# Side-chain swaps in a minibinder against a Marinobacterium MarR-family regulator

Target sequence: MAKTDTNDKLYGERLDPYGPKRLHDLVSYRIRLLQIAAFKSFEGVTTGYGSIPRYYGLLELLSNNPGVTHNRLAEAVYLDKSSLVSILDMLQKEGVIKREPSDTDRRVKNLFITPKGAELLNDLNRHVTEHESMLMAGFSDEERSTLVNMLDKIDNNIRNSWEEQK

Starting binder sequence: SDEEEDEEIIEELKNQLEKGFKYLVETGATAEKIKKSLKNALKNFQYDKTLEGKMTPDLKEKAEKKFDEALEEYMKRFNQ

Computed backbone of the complex, before any changes:
């Protein structure tokens, strides 16, 4: 009963979210809970940055993809257009991004990270590195690589499912 | 005309690359990051849905040639 004793210790003071048989091996459920937990953990170590750490991934994408359009960015991160517009409005108000109209079609906006945004992103990168080290404690390099590859397979399965419905 | 539209598309690419280079320099990017990020900008331009059906193989090749020329000039400016 050592495994049961270990589980009691880990969850003895709270409801075990993986106790139900239907949830225990449900990968999509585990991904949802881990997304929530990892983000709350990251927010806990970045309290001086306001809401900006929530959008670390978007900022990193903009830093590496100068001039990317709103539609292309929304497609890449699985956001609907209105949700992304709201995020970009806030980021621009904070001075971390800039929207510039296309020279040939002024309705098209090209997206750029600003010097302020890049500075904040650089500061956040230290916190991301430390947070990732905590999340991956006890993992070998091979285990980390395998995990990333498995997540890629899930991502590909979802995208392929969308192409088949077309 | 198709030739005029192609020239407008190439001019837009040049303007976006110039803006991208300017912003990358202002953010303190390394030479390696500038090269990689501008290659991403070219790909994002070529696959943008507003150009669906207009980015022919010939125009794609012309855009890639223009990119190579622009990048060479940018890296000369960066290293000064």
């Amino acid at each position: 009963m050592a495994k049961t004793d270990t589980n009691d210790k880990l969850y003895g003071e709270r409801l075990d979210p993986y106790g139900p048989k239907r949830l225990h091996d449900l990968v999509s459920y585990r991904i949802r809970l881990l997304q929530i937990a990892a983000f709350k953990s990251f927010e806990g170590v970045t309290t001086g940055y306001g809401s900006i750490p929530r959008y670390y991934g978007l900022l990193e994408l903009l830093s590496n993809n100068p001039g990317v359009t709103h539609n292309r960015l929304a497609e890449a991160v699985y956001l609907d257009k209105s949700s992304l517009v709201s995020i970009l409005d806030m980021l621009q108000k904070e001075g971390v991004i800039k929207r510039e109209p296309s020279d040939t079609d002024r309705r098209v906006k090209n997206l750029f990270i600003t010097p302020k945004g890049a500075e904040l992103l650089n500061d956040l990168n230290r916190h991301v590195t430390e947070h990732e080290s905590m999340l991956m404690a006890g993992f070998s390099d091979e285990e980390r690589s395998t995990l990333v590859n498995m997540l890629d397979k899930i991502d590909n399965n979802i995208r392929n499912s969308w192409e088949e419905q077309k | 005309s198709d030739e005029e539209e192609d020239e407008e598309i190439i001019e837009e690419l040049k303007n976006q690359l110039e803006k991208g280079f300017k912003y990358l320099v202002e953010t303190g990017a390394t030479a390696e990051k500038i090269k990689k990020s501008l290659k991403n900008a070219l790909k994002n331009f070529q696959y943008d849905k507003t150009l669906e059906g207009k980015m022919t193989p010939d125009l794609k090749e012309k855009a890639e040639k223009k990119f190579d020329e622009a990048l060479e000039e940018y890296m000369k400016r960066f290293n000064q």

The target is a MarR-family DNA-binding transcriptional regulator from Marinobacterium, and the 80-residue binder meets it with two helices. Helix 1 crosses target strand residues Glu100 and Phe112 and the loop bearing Asp103 and Thr104. Helix 2 follows the target from Ser63 to Arg72, and both helices touch target Pro66 in the loop within that stretch. All structures and binding outcomes here are computed predictions, not measurements.

Each mutant is made from, and compared with, the working design, the best one so far. Swaps always refer to binder residues.

## 1. p.Ala31Glu and p.Leu51Lys

For p.Ala31Glu with p.Leu51Lys, the prediction is better binding. Neither helix 2 position holds a steady target contact before or after. Elsewhere, binder Tyr47 gains contact with target Arg72 and a hydrogen bond to Glu75, and binder Thr27 meets target Pro115. Binder Glu12 loses hydrogen bonds to target Ser102 and Asp103 but escapes the latter's like charge. The benefit seems indirect and cannot be assigned to either swap. Both are carried forward.

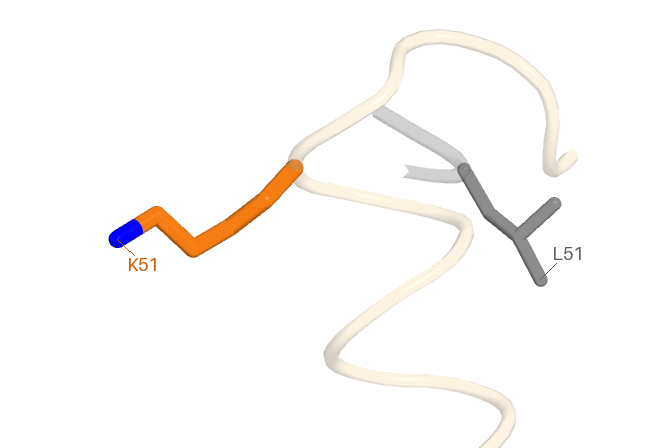
Close-up of p.Leu51Lys with the old binder laid onto the new pose, old side chain gray and new orange; target residues, otherwise blue, are too distant to draw. The close-ups each come from a single predicted structure, whose polar contacts are dashed; only those that persist from model to model count as bonds in the text.

## 2. p.Leu24Tyr and p.Glu26Asp

The expected effect of p.Leu24Tyr with p.Glu26Asp is much weaker binding. In helix 1, Leu24 rests against target Pro66; tyrosine keeps that contact and adds a hydrogen bond to the target Ser63 backbone. Binder residue 26 only grazes target Pro115 in either form. The ring may be too bulky, but the contacts do not explain the loss. Neither swap is kept.

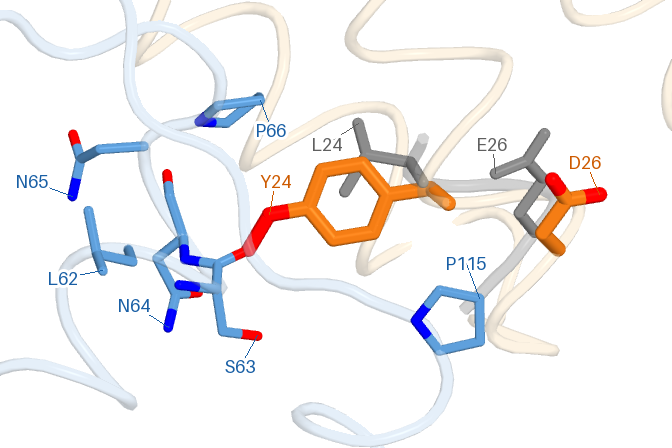
Close-up of p.Leu24Tyr and p.Glu26Asp with target Ser63, Pro66 and Pro115.

## 3. p.Gln16Asn

With p.Gln16Asn, modelled target engagement is comparable to the working design. Gln16, in helix 1, hydrogen-bonds to target Asn110, which the shorter amide scarcely reaches. That bond may matter little, or a regained bond from binder Glu12 to target Ser102 may compensate. Gln16 stays.

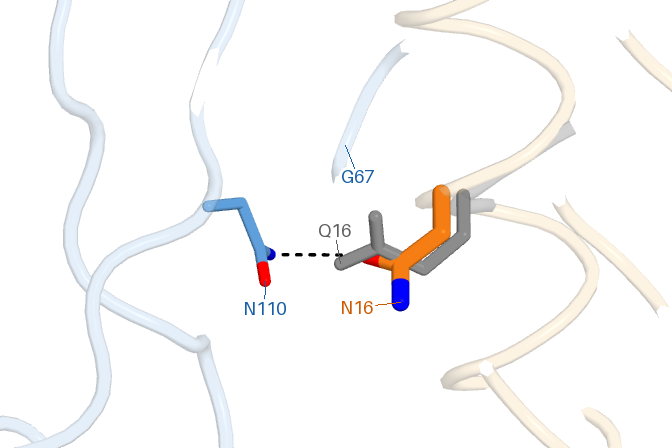
Close-up of p.Gln16Asn with target Gly67 and Asn110.

## 4. p.Lys33Arg

Carrying p.Lys33Arg, the modelled complex appears less stable than that of the working design. Both side chains hydrogen-bond from helix 2 to target Ser63, but arginine leans against target Asn64 where lysine lies along Ser63. The broader guanidinium group may fit this helix end less well despite its equal charge. The swap is dropped.

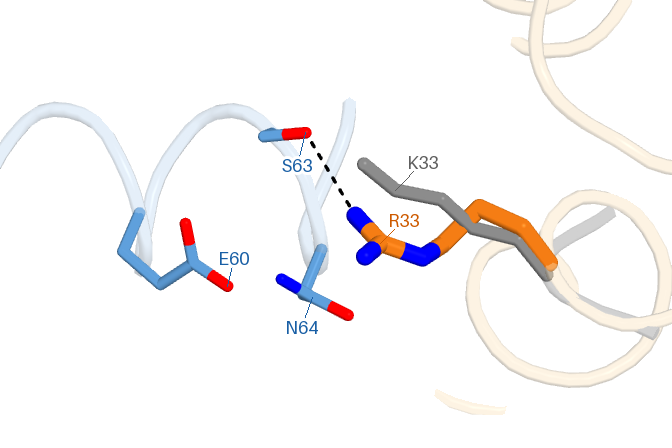
Close-up of p.Lys33Arg with target Glu60, Ser63 and Asn64.

## 5. p.Ser37Leu

With p.Ser37Leu included, the binder is predicted to fall far short of the working design. Either residue contacts target Asn64 and Pro66 from helix 2. With leucine, however, binder Lys33 loses target Ser63 and binder Thr27 loses target Pro115, suggesting that extra bulk wedges the surfaces apart. Ser37 stays.

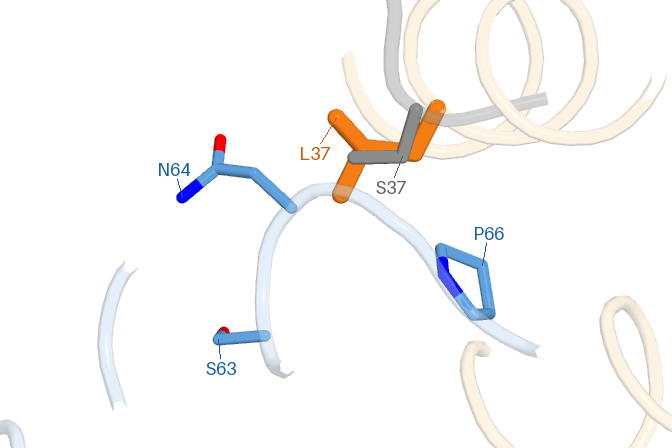
Close-up of p.Ser37Leu with target Ser63, Asn64 and Pro66.

## 6. p.Lys19Trp

For p.Lys19Trp, the prediction is worse binding. Lys19, in helix 1, forms salt bridges with target Glu100 and Asp103 while lying against Phe112. Tryptophan touches target Glu100 and Phe112 but offers the acidic pair no charge, which probably accounts for the loss. Lys19 stays.

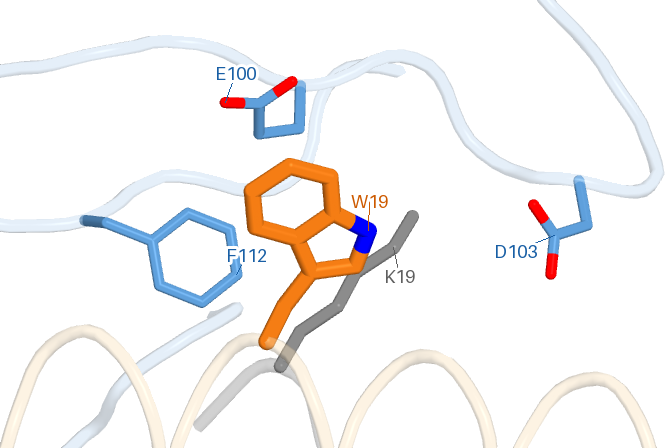
Close-up of p.Lys19Trp with target Glu100, Asp103 and Phe112.

## 7. p.Gly20Trp and p.Glu26Met

The expected effect of p.Gly20Trp with p.Glu26Met is weaker binding. In helix 1, tryptophan presses against target Pro66 and Phe112, which glycine only brushes, while residue 26 remains marginal to target Pro115. Some contacts form elsewhere, but binder Thr27 and Ser37 lose target Pro115 and Pro66, respectively. The indole may displace its neighbours, although its effect is not isolated. Both swaps are dropped.

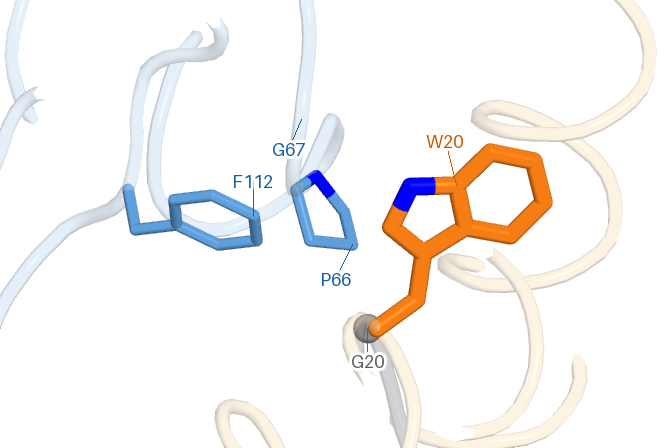
Close-up of p.Gly20Trp with target Pro66, Gly67 and Phe112.

## 8. p.Asn40Gln and p.Tyr47Phe

With p.Asn40Gln and p.Tyr47Phe, modelled target engagement is reduced. In helix 2, the longer amide at position 40 trades a hydrogen bond to the target Asn64 backbone for one to Asn65. Binder Phe47 still lies against target Arg72 but lacks the hydroxyl that bonds to Glu75. Either change could be responsible, and neither is kept.

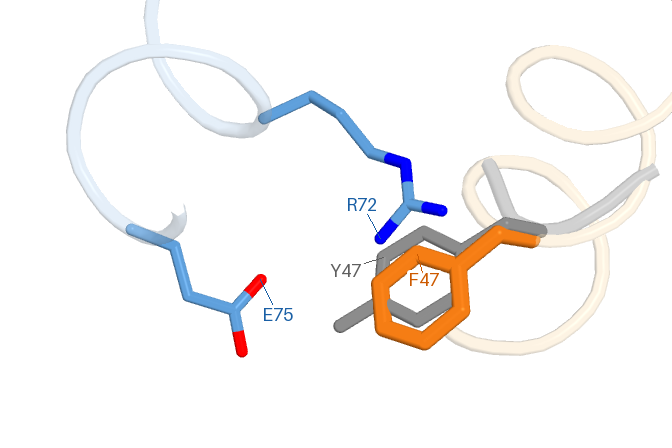
Close-up of p.Tyr47Phe with target Arg72 and Glu75.

## 9. p.Lys33Met

Carrying p.Lys33Met, the modelled complex appears less stable. Methionine touches target Ser63 and Asn64 but loses lysine's hydrogen bond to Ser63. Since arginine keeps that bond and also fares worse, the position seems to favor both a slender chain and a donor at its tip. Lys33 stays.

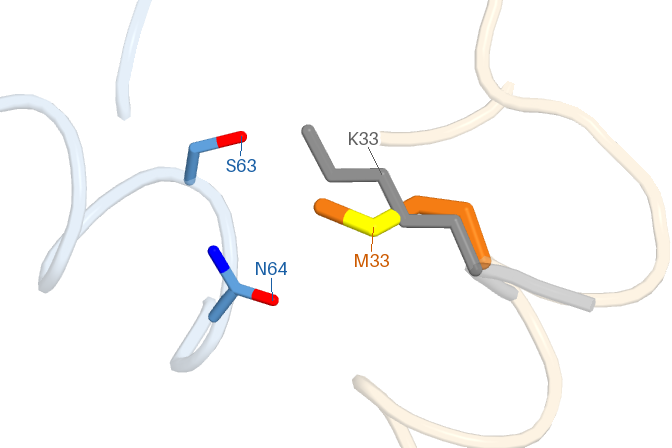
Close-up of p.Lys33Met with target Ser63 and Asn64.

## 10. p.Ala41Gly

With p.Ala41Gly included, the binder is predicted to underperform the working design. Both residues only skim target Pro66, so the contacts offer no explanation. Glycine's flexibility may destabilize helix 2. Ala41 stays.

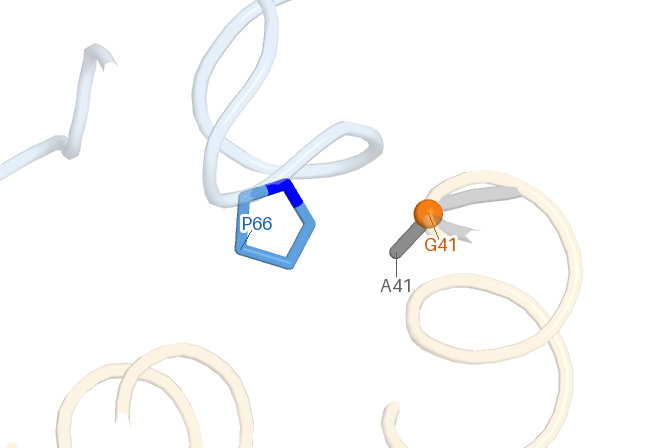
Close-up of p.Ala41Gly with target Pro66.

## 11. p.Gln16His

For p.Gln16His, the prediction is better binding. Histidine gives up the hydrogen bond to target Asn110 and settles against target Gly67. Glycine leaves the loop backbone accessible, and covering it with a flat ring may be worth more than the lost bond. The swap joins the working design.

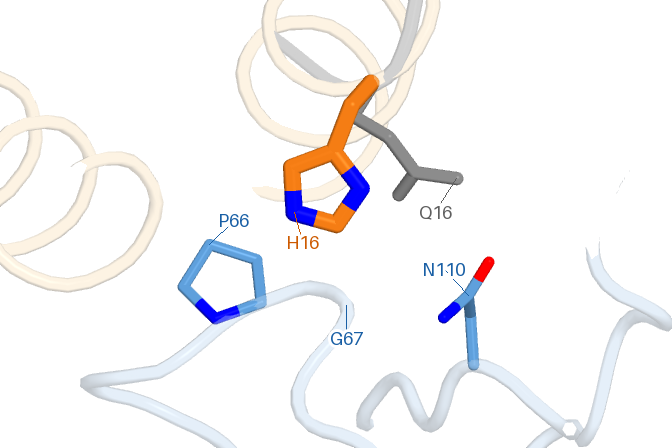
Close-up of p.Gln16His with target Pro66, Gly67 and Asn110.

## 12. p.Tyr23Asn

The expected effect of p.Tyr23Asn is stronger binding. Tyr23, in helix 1, hydrogen-bonds to target Glu100 and touches Phe112. Asparagine leaves Glu100, retains Phe112 and bonds to the target Ile113 backbone. Binder Glu26 also gains a salt bridge with target Lys98 and firmer contact with Pro115, suggesting that the shorter side chain lets the helix sit closer. The swap is carried forward.

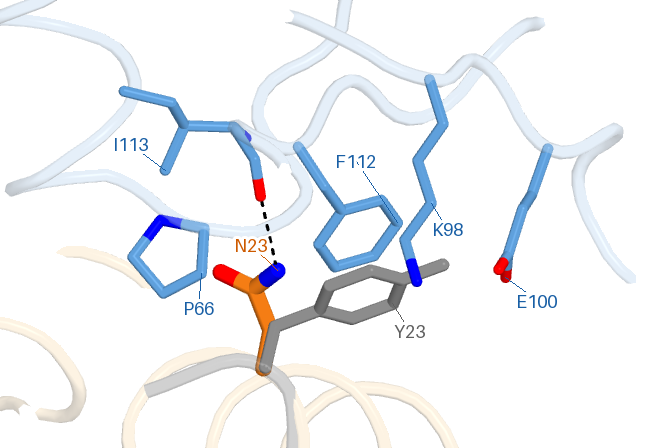
Close-up of p.Tyr23Asn with target Lys98, Glu100, Phe112 and Ile113.

## 13. p.His16Tyr

With p.His16Tyr, modelled target engagement is comparable to the working design. Tyrosine also covers target Gly67 and adds a hydrogen bond to its backbone, while binder Ser37 loses contact with target Pro66. These changes may cancel, or either ring may suffice. His16 stays.

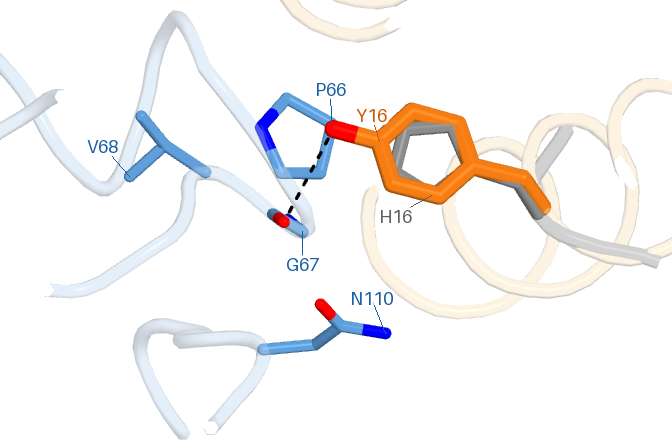
Close-up of p.His16Tyr with target Pro66, Gly67, Val68 and Asn110.

## 14. p.Leu24Trp and p.Asn40Tyr

Carrying p.Leu24Trp and p.Asn40Tyr, the modelled complex appears far less stable. Binder Trp24 retains target Pro66 and bonds to the Ser63 backbone. Binder Tyr40 forfeits asparagine's bond to the target Asn64 backbone and finds no steady partner. Although binder Asp48 gains a salt bridge with target Arg72, binder Glu12 and His16 lose target Thr104 and Gly67, respectively. The added bulk may shift the binder, but neither swap can be blamed alone. Both are dropped.

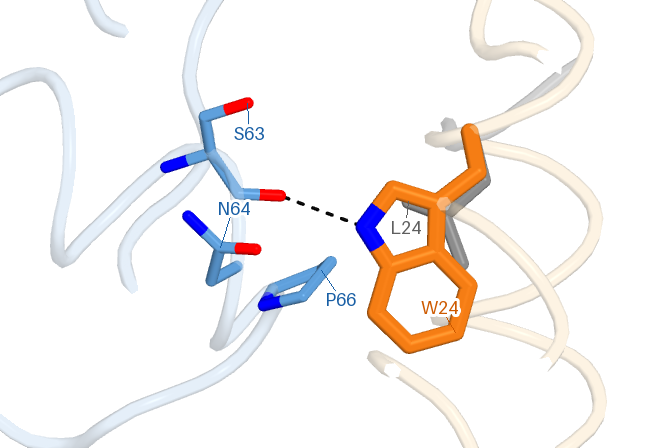
Close-up of p.Leu24Trp with target Ser63, Asn64 and Pro66.

## 15. p.His16Lys and p.Lys19Arg

With p.His16Lys and p.Lys19Arg included, the binder is predicted to track the working design closely. Binder Lys16 replaces the ring contact with hydrogen bonds to target Asn110 and the Gly67 backbone. Binder Arg19 retains target Phe112 and moves the salt bridge from Asp103 to Glu100, but approaches the like charge of target Lys98. Binder Asp48 also loses its bond to target Thr69. Gains and losses plausibly balance, and neither swap is kept.

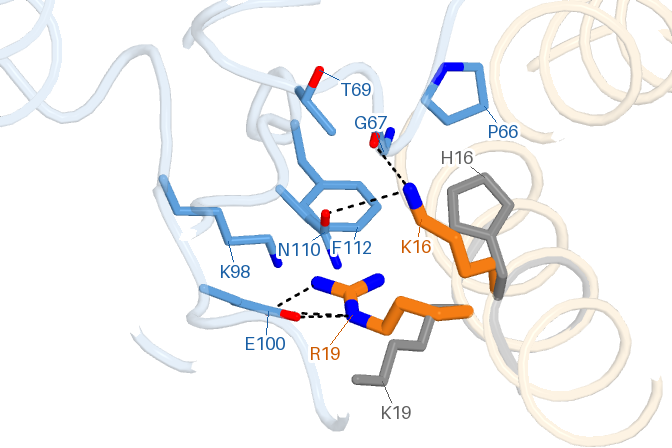
Close-up of p.His16Lys and p.Lys19Arg with target Gly67, Lys98, Glu100, Asn110 and Phe112.

## The final design and what the target favors

The best design is mutant 12, which combines p.Gln16His, p.Tyr23Asn, p.Ala31Glu and p.Leu51Lys. It is predicted to bind far better than the start, with a confidently modelled interface.

Final binder sequence: SDEEEDEEIIEELKNHLEKGFKNLVETGATEEKIKKSLKNALKNFQYDKTKEGKMTPDLKEKAEKKFDEALEEYMKRFNQ

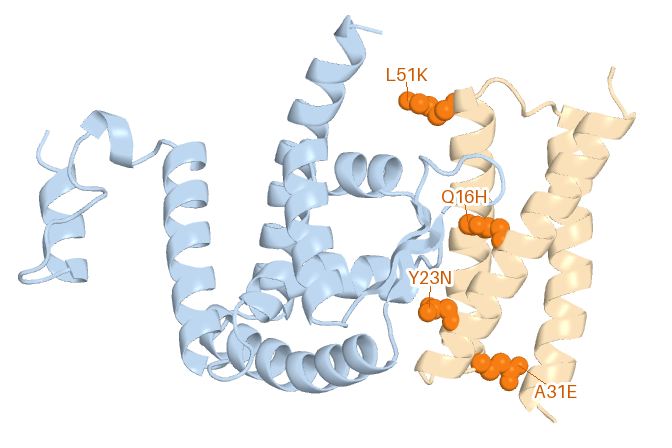
The whole final complex, with the target pale blue, the binder pale orange and side chains that differ from the start as orange spheres.

On binder helix 1, the predictions favor a positive charge at 19, facing target Glu100 and Asp103, and a short amide at 23 that reaches the target Ile113 backbone. Position 16 does best engaging target Gly67, through histidine, tyrosine or possibly lysine, which is tested only alongside Arg19. Binder Glu12, Glu26 and Thr27 add contacts with target Thr104, Lys98 and Pro115, respectively, though none is tested alone.

On helix 2, they favor lysine at 33 for target Ser63, a small residue such as serine at 37, and alanine over glycine at 41. Binder Asn40, Asn44, Tyr47 and Asp48 supply hydrogen bonds along the target from Asn64 to Glu75. Binder Glu31 and Lys51 are favored as a pair, without steady contacts of their own.

Above all, the predictions discourage bulk around target Asn64 and Pro66: every mutant enlarging binder position 20, 24, 37 or 40 fares worse, although only position 37 is tested in isolation. They also discourage removing the charge at 19 or exchanging Lys33 for arginine or methionine. An added hydrogen bond does not by itself ensure better predicted binding, particularly when other contacts are lost.